# Design review: a nanobody against a bacterial toxin

Target toxin: MSEFDWNDEKNLFLEKTRGIGFEDVVFHIHNGDVLDVIRHPDKDRYPNQNIIILNVEGYVYLVPYVKEKGTRFLKTIIPSRKATREYLA

Starting nanobody (VHH): QVQLVESGGGLAKPGGSLRLSCVATGTSFTILNAGWYRQAPGKDRELVAEITRSGDANYADSVKGRFTISRDDAKNAVYLQMSDLKSEDTAVYYCNIWARVRSGSGTSNRDYWGQGTRVTVSS

A model of the two together, with the target as the first chain:
């Protein structure tokens, strides 16, 4: 199993403002809730990022990450109504 | 679960070509993302190339224009076409697959790693 990492201050911010942090993401990944992995569509600004398409109890979150020496460094957690409709409708 | 079999490694001369293959076998799985990593003695394992389910690929700067990753979902296979090989490409190459696996107890997302195939580039 590959390891995950993240910025601790970003994690606290996400927990406070969105009610979800990177530990929740890892829990759902281990629970088999990854629906897809896509390349970040803004390849100019984010040339090395992929996005995990994650199902969190019926709602889809986008989790951009970069690979660092085999570790997935998680960047943020974005709720997505569009992806929810596309993947769970 | 899922088992990976790598092949295609070996000895090549500078400027030569090799094609690595990684075939995944098992029941009830979908490859979400796949890639090739390499590790030379005394160095950290590094990403060489990765490819998403839609076919979008990403490459390490050191191999761009020389290597091409591809996948064949009908065969559950991932390939690395290596061209214009250099001595710096000498390493053990590992296939990595991140899969959604369905079993009797539910669904999981799991990384699978091959055992490695050695590529040696020498004059």
């Amino acid at each position: 199993m590959s390891e995950f990492d993240w910025n601790d201050e970003k994690n606290l911010f996400l927990e406070k403002t969105r009610g979800i942090g990177f530990e929740d993401v890892v829990f759902h990944i281990h629970n088999g809730d990854v629906l897809d992995v896509i390349r970040h569509p803004d390849k100019d600004r984010y040339p090395n990022q992929n996005i995990i398409i994650l199902n969190v109890e019926g709602y889809v979150y986008l989790v951009p990450y970069v690979k660092e020496k085999g570790t997935r460094f998680l960047k943020t957690i974005i709720p997505s109504r569009k992806a929810t409709r596309e993947y769970l409708a | 679960q899922v088992q990976l079999v790598e092949s295609g490694g070996g000895l090549a001369k500078p400027g030569g070509s090799l094609r690595l293959s990684c075939v995944a076998t098992g029941t009830s799985f979908t490859i979400l993302n796949a890639g090739w990593y390499r590790q030379a003695p005394g160095k950290d394992r590094e990403l060489v190339a990765e490819i998403t389910r839609s076919g979008d690929a990403n490459y390490a700067d050191s191999v761009k224009g020389r290597f091409t990753i591809s996948r064949d979902d009908a065969k559950n296979a991932v390939y690395l076409q290596m061209s214009d090989l250099k001595s710096e490409d000498t390493a053990v190459y590992y296939c990595n697959i991140w899969a959604r696996v369905r079993s009797g107890s539910g669904t999981s997302n799991r990384d699978y790693w091959g055992q490695g195939t050695r590529v040696t580039v020498s004059s």

The site lay mainly on the toxin's strands. It combined a nonpolar patch (target I29, V34, V37, I38 and I52) with basic side chains (target R39, K43, K67, K69 and R72). Numbering runs sequentially along each chain, with no antibody scheme applied. All structures and binding effects here were computed, not measured, and may be mistaken.

Every replacement was made in the binder. Each candidate was built on and compared with the template, meaning the best design up to that point.

## 1. L32K

Binder L32, in CDR1, rested against target V34. The predicted effect of lysine was strongly negative, and the starting design remained the template. No reliable pose emerged, but a charged side chain was probably a poor partner for valine.

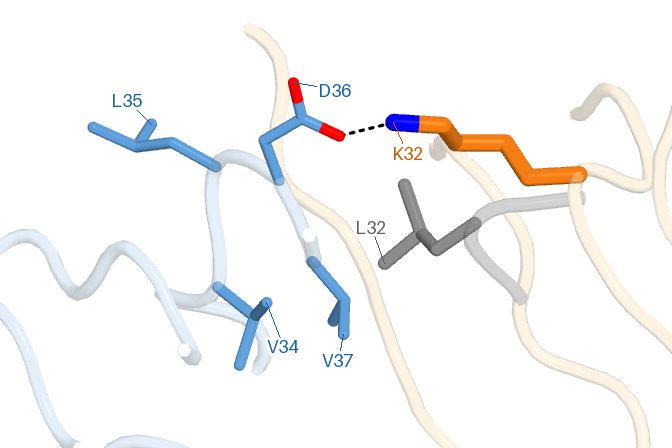
L32K near target V34, L35, D36 and V37, with the old side chain in gray, the new one in orange and target residues in blue. Only one of the repeated predictions is pictured each time, with dashes for its possible hydrogen bonds; the text goes by what most predictions agree on, which may be fewer bonds.

## 2. T52G

In CDR2, binder T52 packed against target I38. The glycine candidate was a far poorer predicted binder and was dropped. It could not be placed with confidence. Removing the side chain may have left a gap and loosened the loop.

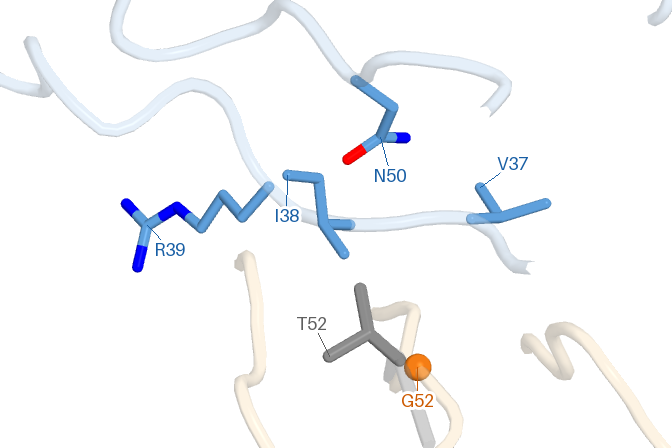
T52G beside target V37, I38, R39 and N50.

## 3. T107H

Binder T107, in CDR3, only grazed target N31 and G32. Histidine was predicted to be harmless but offered no gain, so threonine stayed. The contact remained just as faint, suggesting a position at the rim of the interface.

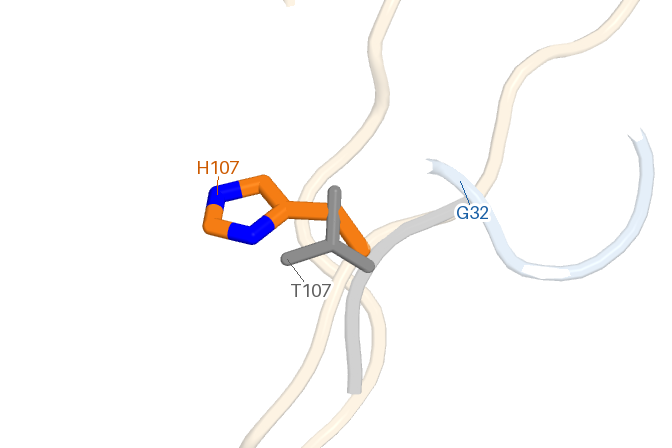
T107H near target G32.

## 4. L32F

This replacement put an aromatic ring where binder L32 met target V34. It was predicted to be very harmful and was not kept. The pose was uncertain. Since phenylalanine is also nonpolar, its size or flat shape was the likelier problem.

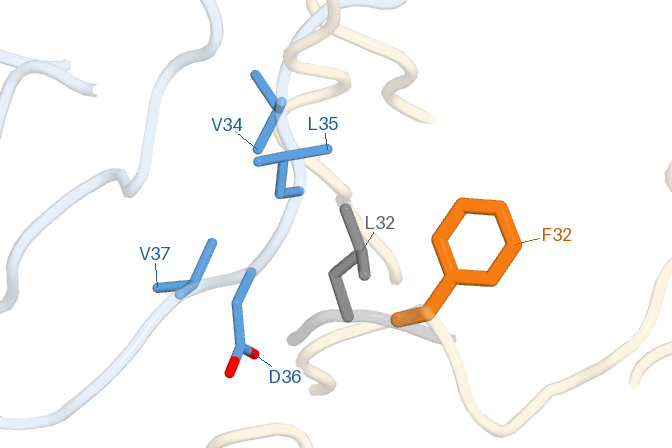
L32F overlaid on the template's pose, with target V34, L35, D36 and V37.

## 5. L32H

Histidine offered a smaller, polar ring in place of the leucine touching target V34. The result was a much poorer predicted binder, and the template stood. With no dependable pose, the cause could only be inferred: this spot seemed to suit neither rings nor charge.

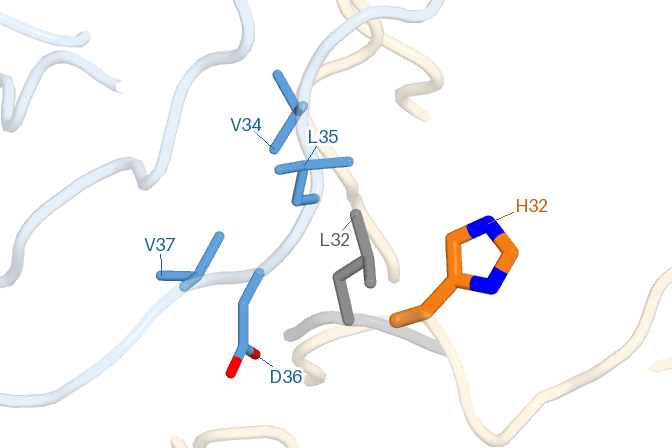
L32H superimposed on the template's pose, beside target V34, L35, D36 and V37.

## 6. N109F

Binder N109, in CDR3, lay against target G32 and V34 and hydrogen-bonded to the backbone of target D33 and V34. Phenylalanine had a negative predicted effect and was set aside.

The ring kept the packing but could not make the hydrogen bonds. Binder L32 and W98 also lost target V34, and binder N33 lost target V37, although binder Y37 gained packing on target K67. A polar group at 109 may have helped seat the surrounding loops.

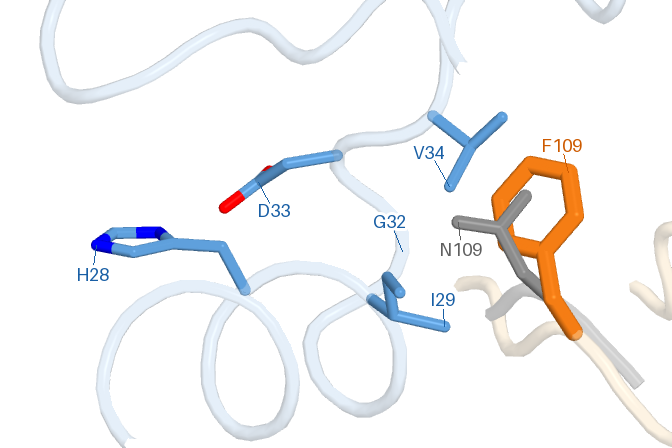
N109F with target H28, I29, G32, D33 and V34.

## 7. D56R

Binder D56, in CDR2, packed on target R39 and formed a salt bridge with target K43. Reversing its charge was predicted to be harmful, so aspartate stayed.

The nanobody took a different pose, with R56 pairing with target D24 and E57 and leaning on target F27. Repulsion from target R39 and K43 probably disfavored the original placement.

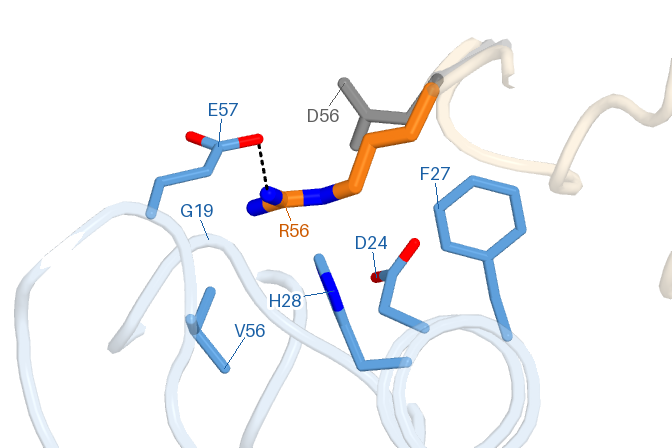
D56R, with the old binder laid onto the new pose, near target D24, F27 and E57.

## 8. N96Q+S108Y

Both CDR3 residues made only glancing contact, binder N96 with target K67 and binder S108 with target G32. The pair's predicted effect was neutral, and neither was adopted.

Q96 brushed target K67 and R72, while Y108 brushed target H30 and G32. Binder E50 gained a salt bridge with target K67, but the larger side chains apparently found little to hold.

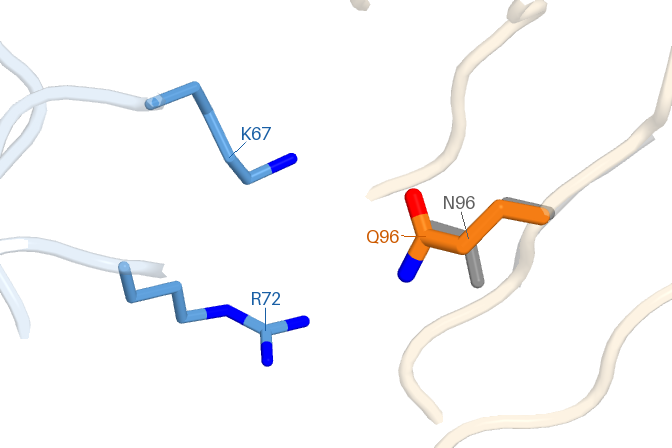
N96Q near target K67 and R72.

## 9. L32I

Here the leucine against target V34 was exchanged for its isomer. Isoleucine was predicted to be harmless, and the template was unchanged. I32 packed on target D36 and V37 instead. Set beside lysine, phenylalanine and histidine, it suggested that the position needed a medium-sized aliphatic side chain, with some freedom in branching.

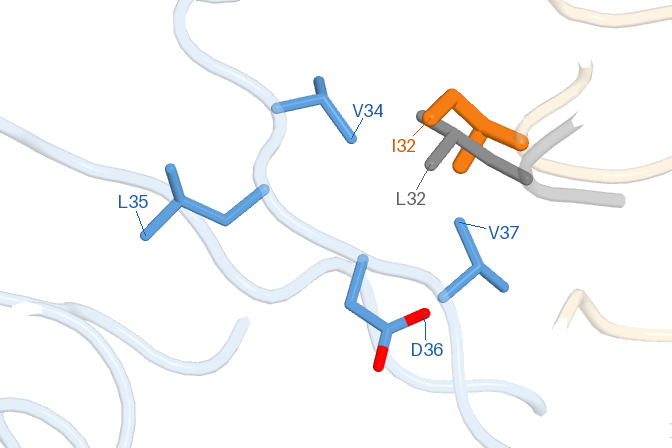
L32I alongside target V34, L35, D36 and V37.

## 10. T52V

Valine replaced the hydroxyl of binder T52, which packed on target I38, with a methyl group. This candidate was a better predicted binder and became the template.

V52 kept target I38 and added target V37. Together with the glycine result, this suggested that the position needed filling and that its nonpolar neighbors preferred carbon to a hydroxyl.

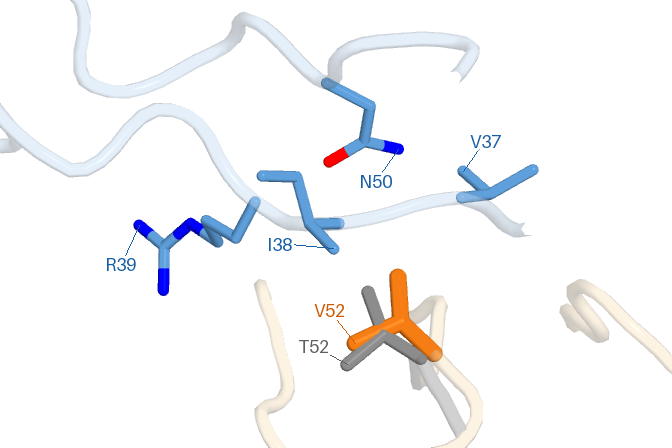
T52V among target V37, I38, R39 and N50.

## 11. N109L

Leucine, close to asparagine in shape, replaced binder N109, which touched target G32 and V34 and bonded to the backbone of target D33 and V34. The predicted effect was sharply negative, and the replacement was discarded.

L109 retained only the packing on target V34. Binder L32 and W98 lost that valine and binder N58 lost target R39, though binder R100 gained a bond to the backbone of target L35. As with phenylalanine, missing hydrogen bonds seemed the likely cause, since bulk alone could hardly explain it.

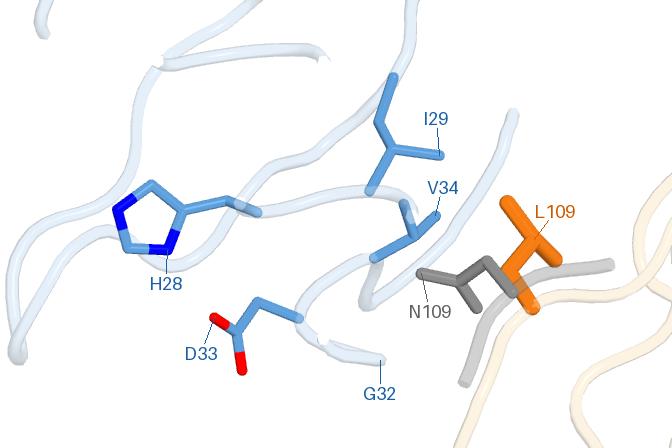
N109L next to target H28, I29, G32, D33 and V34.

## 12. N33D

In the template, binder N33 of CDR1 packed on target V37 and hydrogen-bonded to target K67. Aspartate was predicted to be helpful and was carried forward.

Binder D33 formed salt bridges with target K67 and R72 and a hydrogen bond with target Y65. Elsewhere, binder R53 paired with target D36, binder N96 bonded to target R72, and binder R100 to the backbone of target L35, while binder Y37 lost its bond to target K67. The gain probably came from placing a negative charge between basic residues with almost no change in size.

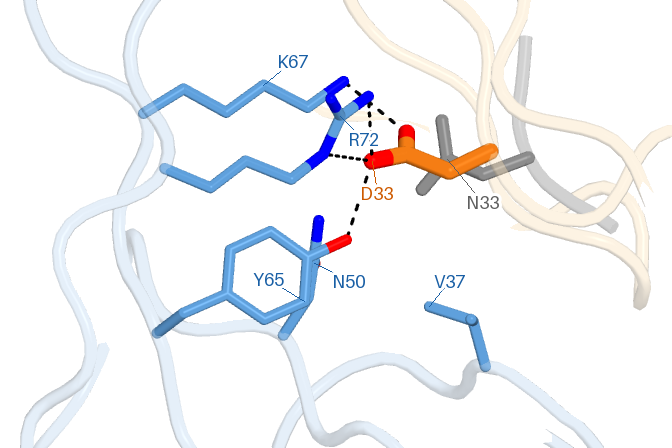
N33D with target V37, N50, Y65, K67 and R72.

## 13. S108N

Binder S108 made only slight contact with target H30 and G32. Asparagine gave a poorer predicted binder, so serine was retained. N108 grazed the same residues, leaving the decline unexplained. Size alone was an unlikely cause, as tyrosine had been tolerated in candidate 8.

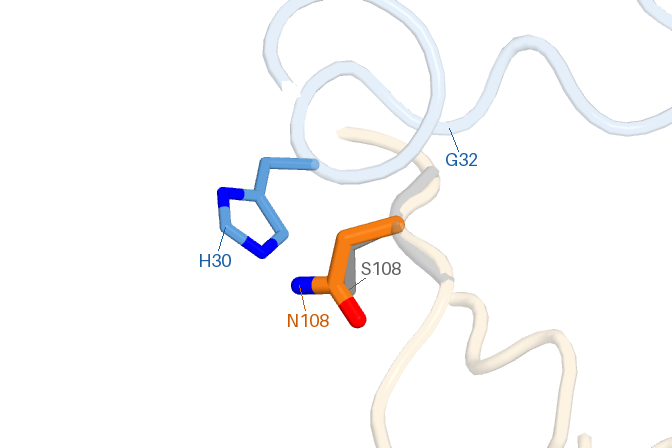
S108N near target H30 and G32.

## 14. W98F+N109T

Binder W98, in CDR3, covered target F4, I29, V34, V37, I52 and R72. Binder N109 by now packed on target I29, G32 and V34, and still bonded to the backbone of target D33 and V34. Together the replacements had a positive predicted effect, making this the new template.

F98 kept the tryptophan's partners except target V34. T109 packed on target I29 and V34 and bonded to the backbone of target I29 through both its side chain and its own backbone. Binder S108 and R110 engaged target H30, and binder D111 bonded to target E3, while the bonds from binder R53 to target D36 and binder R100 to target L35 disappeared. CDR3 may have settled better against the target's helix, but neither replacement could be credited separately.

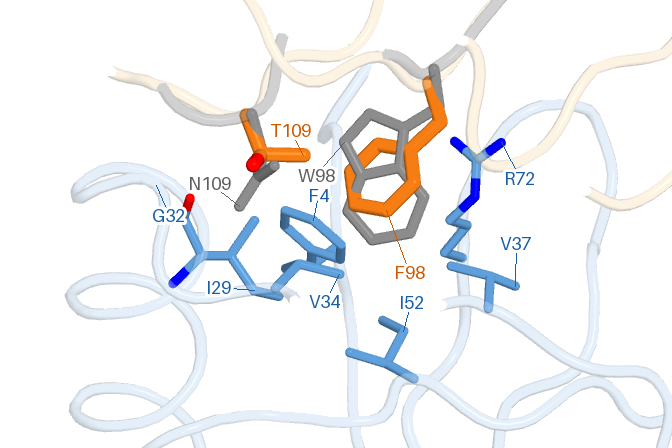
W98F+N109T with target F4, I29, G32, V34, V37, I52 and R72.

## 15. F98L+R110A

Binder F98 sat on target F4, I29, V37, I52 and R72, and binder R110 lay against target H30. Shrinking both was predicted to be harmless, though without benefit, and the template was kept.

L98 only skimmed target F4, V37 and R72, and A110 skimmed target E3. Binder S108 lost its bond to target H30, and binder T109 its main-chain bond to target I29. These losses were perhaps offset by new salt bridges (binder E50 to target R39, binder R53 to target D36) and by binder Y37 packing on target K67.

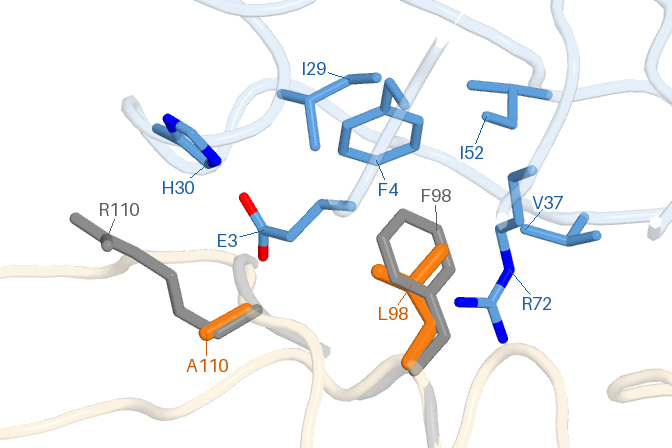
F98L+R110A amid target E3, F4, I29, H30, V37, I52 and R72.

## 16. R53N

Binder R53, in CDR2, was in marginal contact with target L35, D36 and V37. The predicted effect of asparagine was neutral, and it was not carried forward. N53 hydrogen-bonded to target D36, binder E50 paired with target R39, and binder W113 reached target M1. The contacts did not explain why these additions brought no gain.

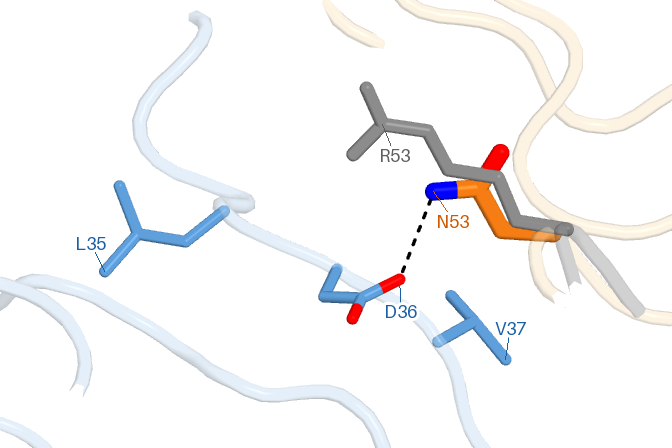
R53N beside target L35, D36 and V37.

## The final design

Candidate 14 was the best overall, carrying N33D+T52V+W98F+N109T. It was a far better predicted binder than the starting design, and its interface was modelled with confidence.

Final sequence: QVQLVESGGGLAKPGGSLRLSCVATGTSFTILDAGWYRQAPGKDRELVAEIVRSGDANYADSVKGRFTISRDDAKNAVYLQMSDLKSEDTAVYYCNIFARVRSGSGTSTRDYWGQGTRVTVSS

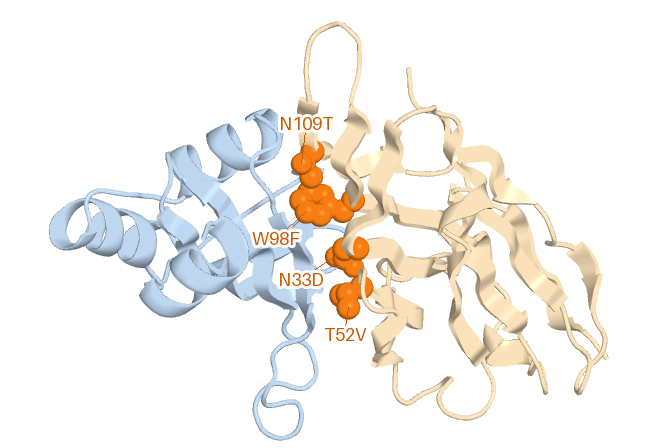
The final complex, with the target in pale blue, the binder in pale orange and side chains that differ from the start as orange spheres.

## What this target wants

On the nonpolar patch, the predictions favored leucine or isoleucine at binder 32 and valine at binder 52, against target V37 and I38. Phenylalanine at binder 98 covered target F4, I29, V37 and I52, although a ring there was not shown to be essential.

Facing the basic residues, they favored aspartate at binder 33 for target K67 and R72, and at binder 56 for target K43. Binder D44, E50 and D111 also made salt bridges, with target K69, K67 and R72 respectively, but were never varied. At binder 109, the favored designs had a small polar side chain, asparagine or threonine, bonded to the target's backbone.

The predictions argued against lysine or rings at binder 32, glycine at 52, arginine at 56, asparagine at 108 and large nonpolar side chains at 109. The replacements tried at binder 53 and 107 made little predicted difference.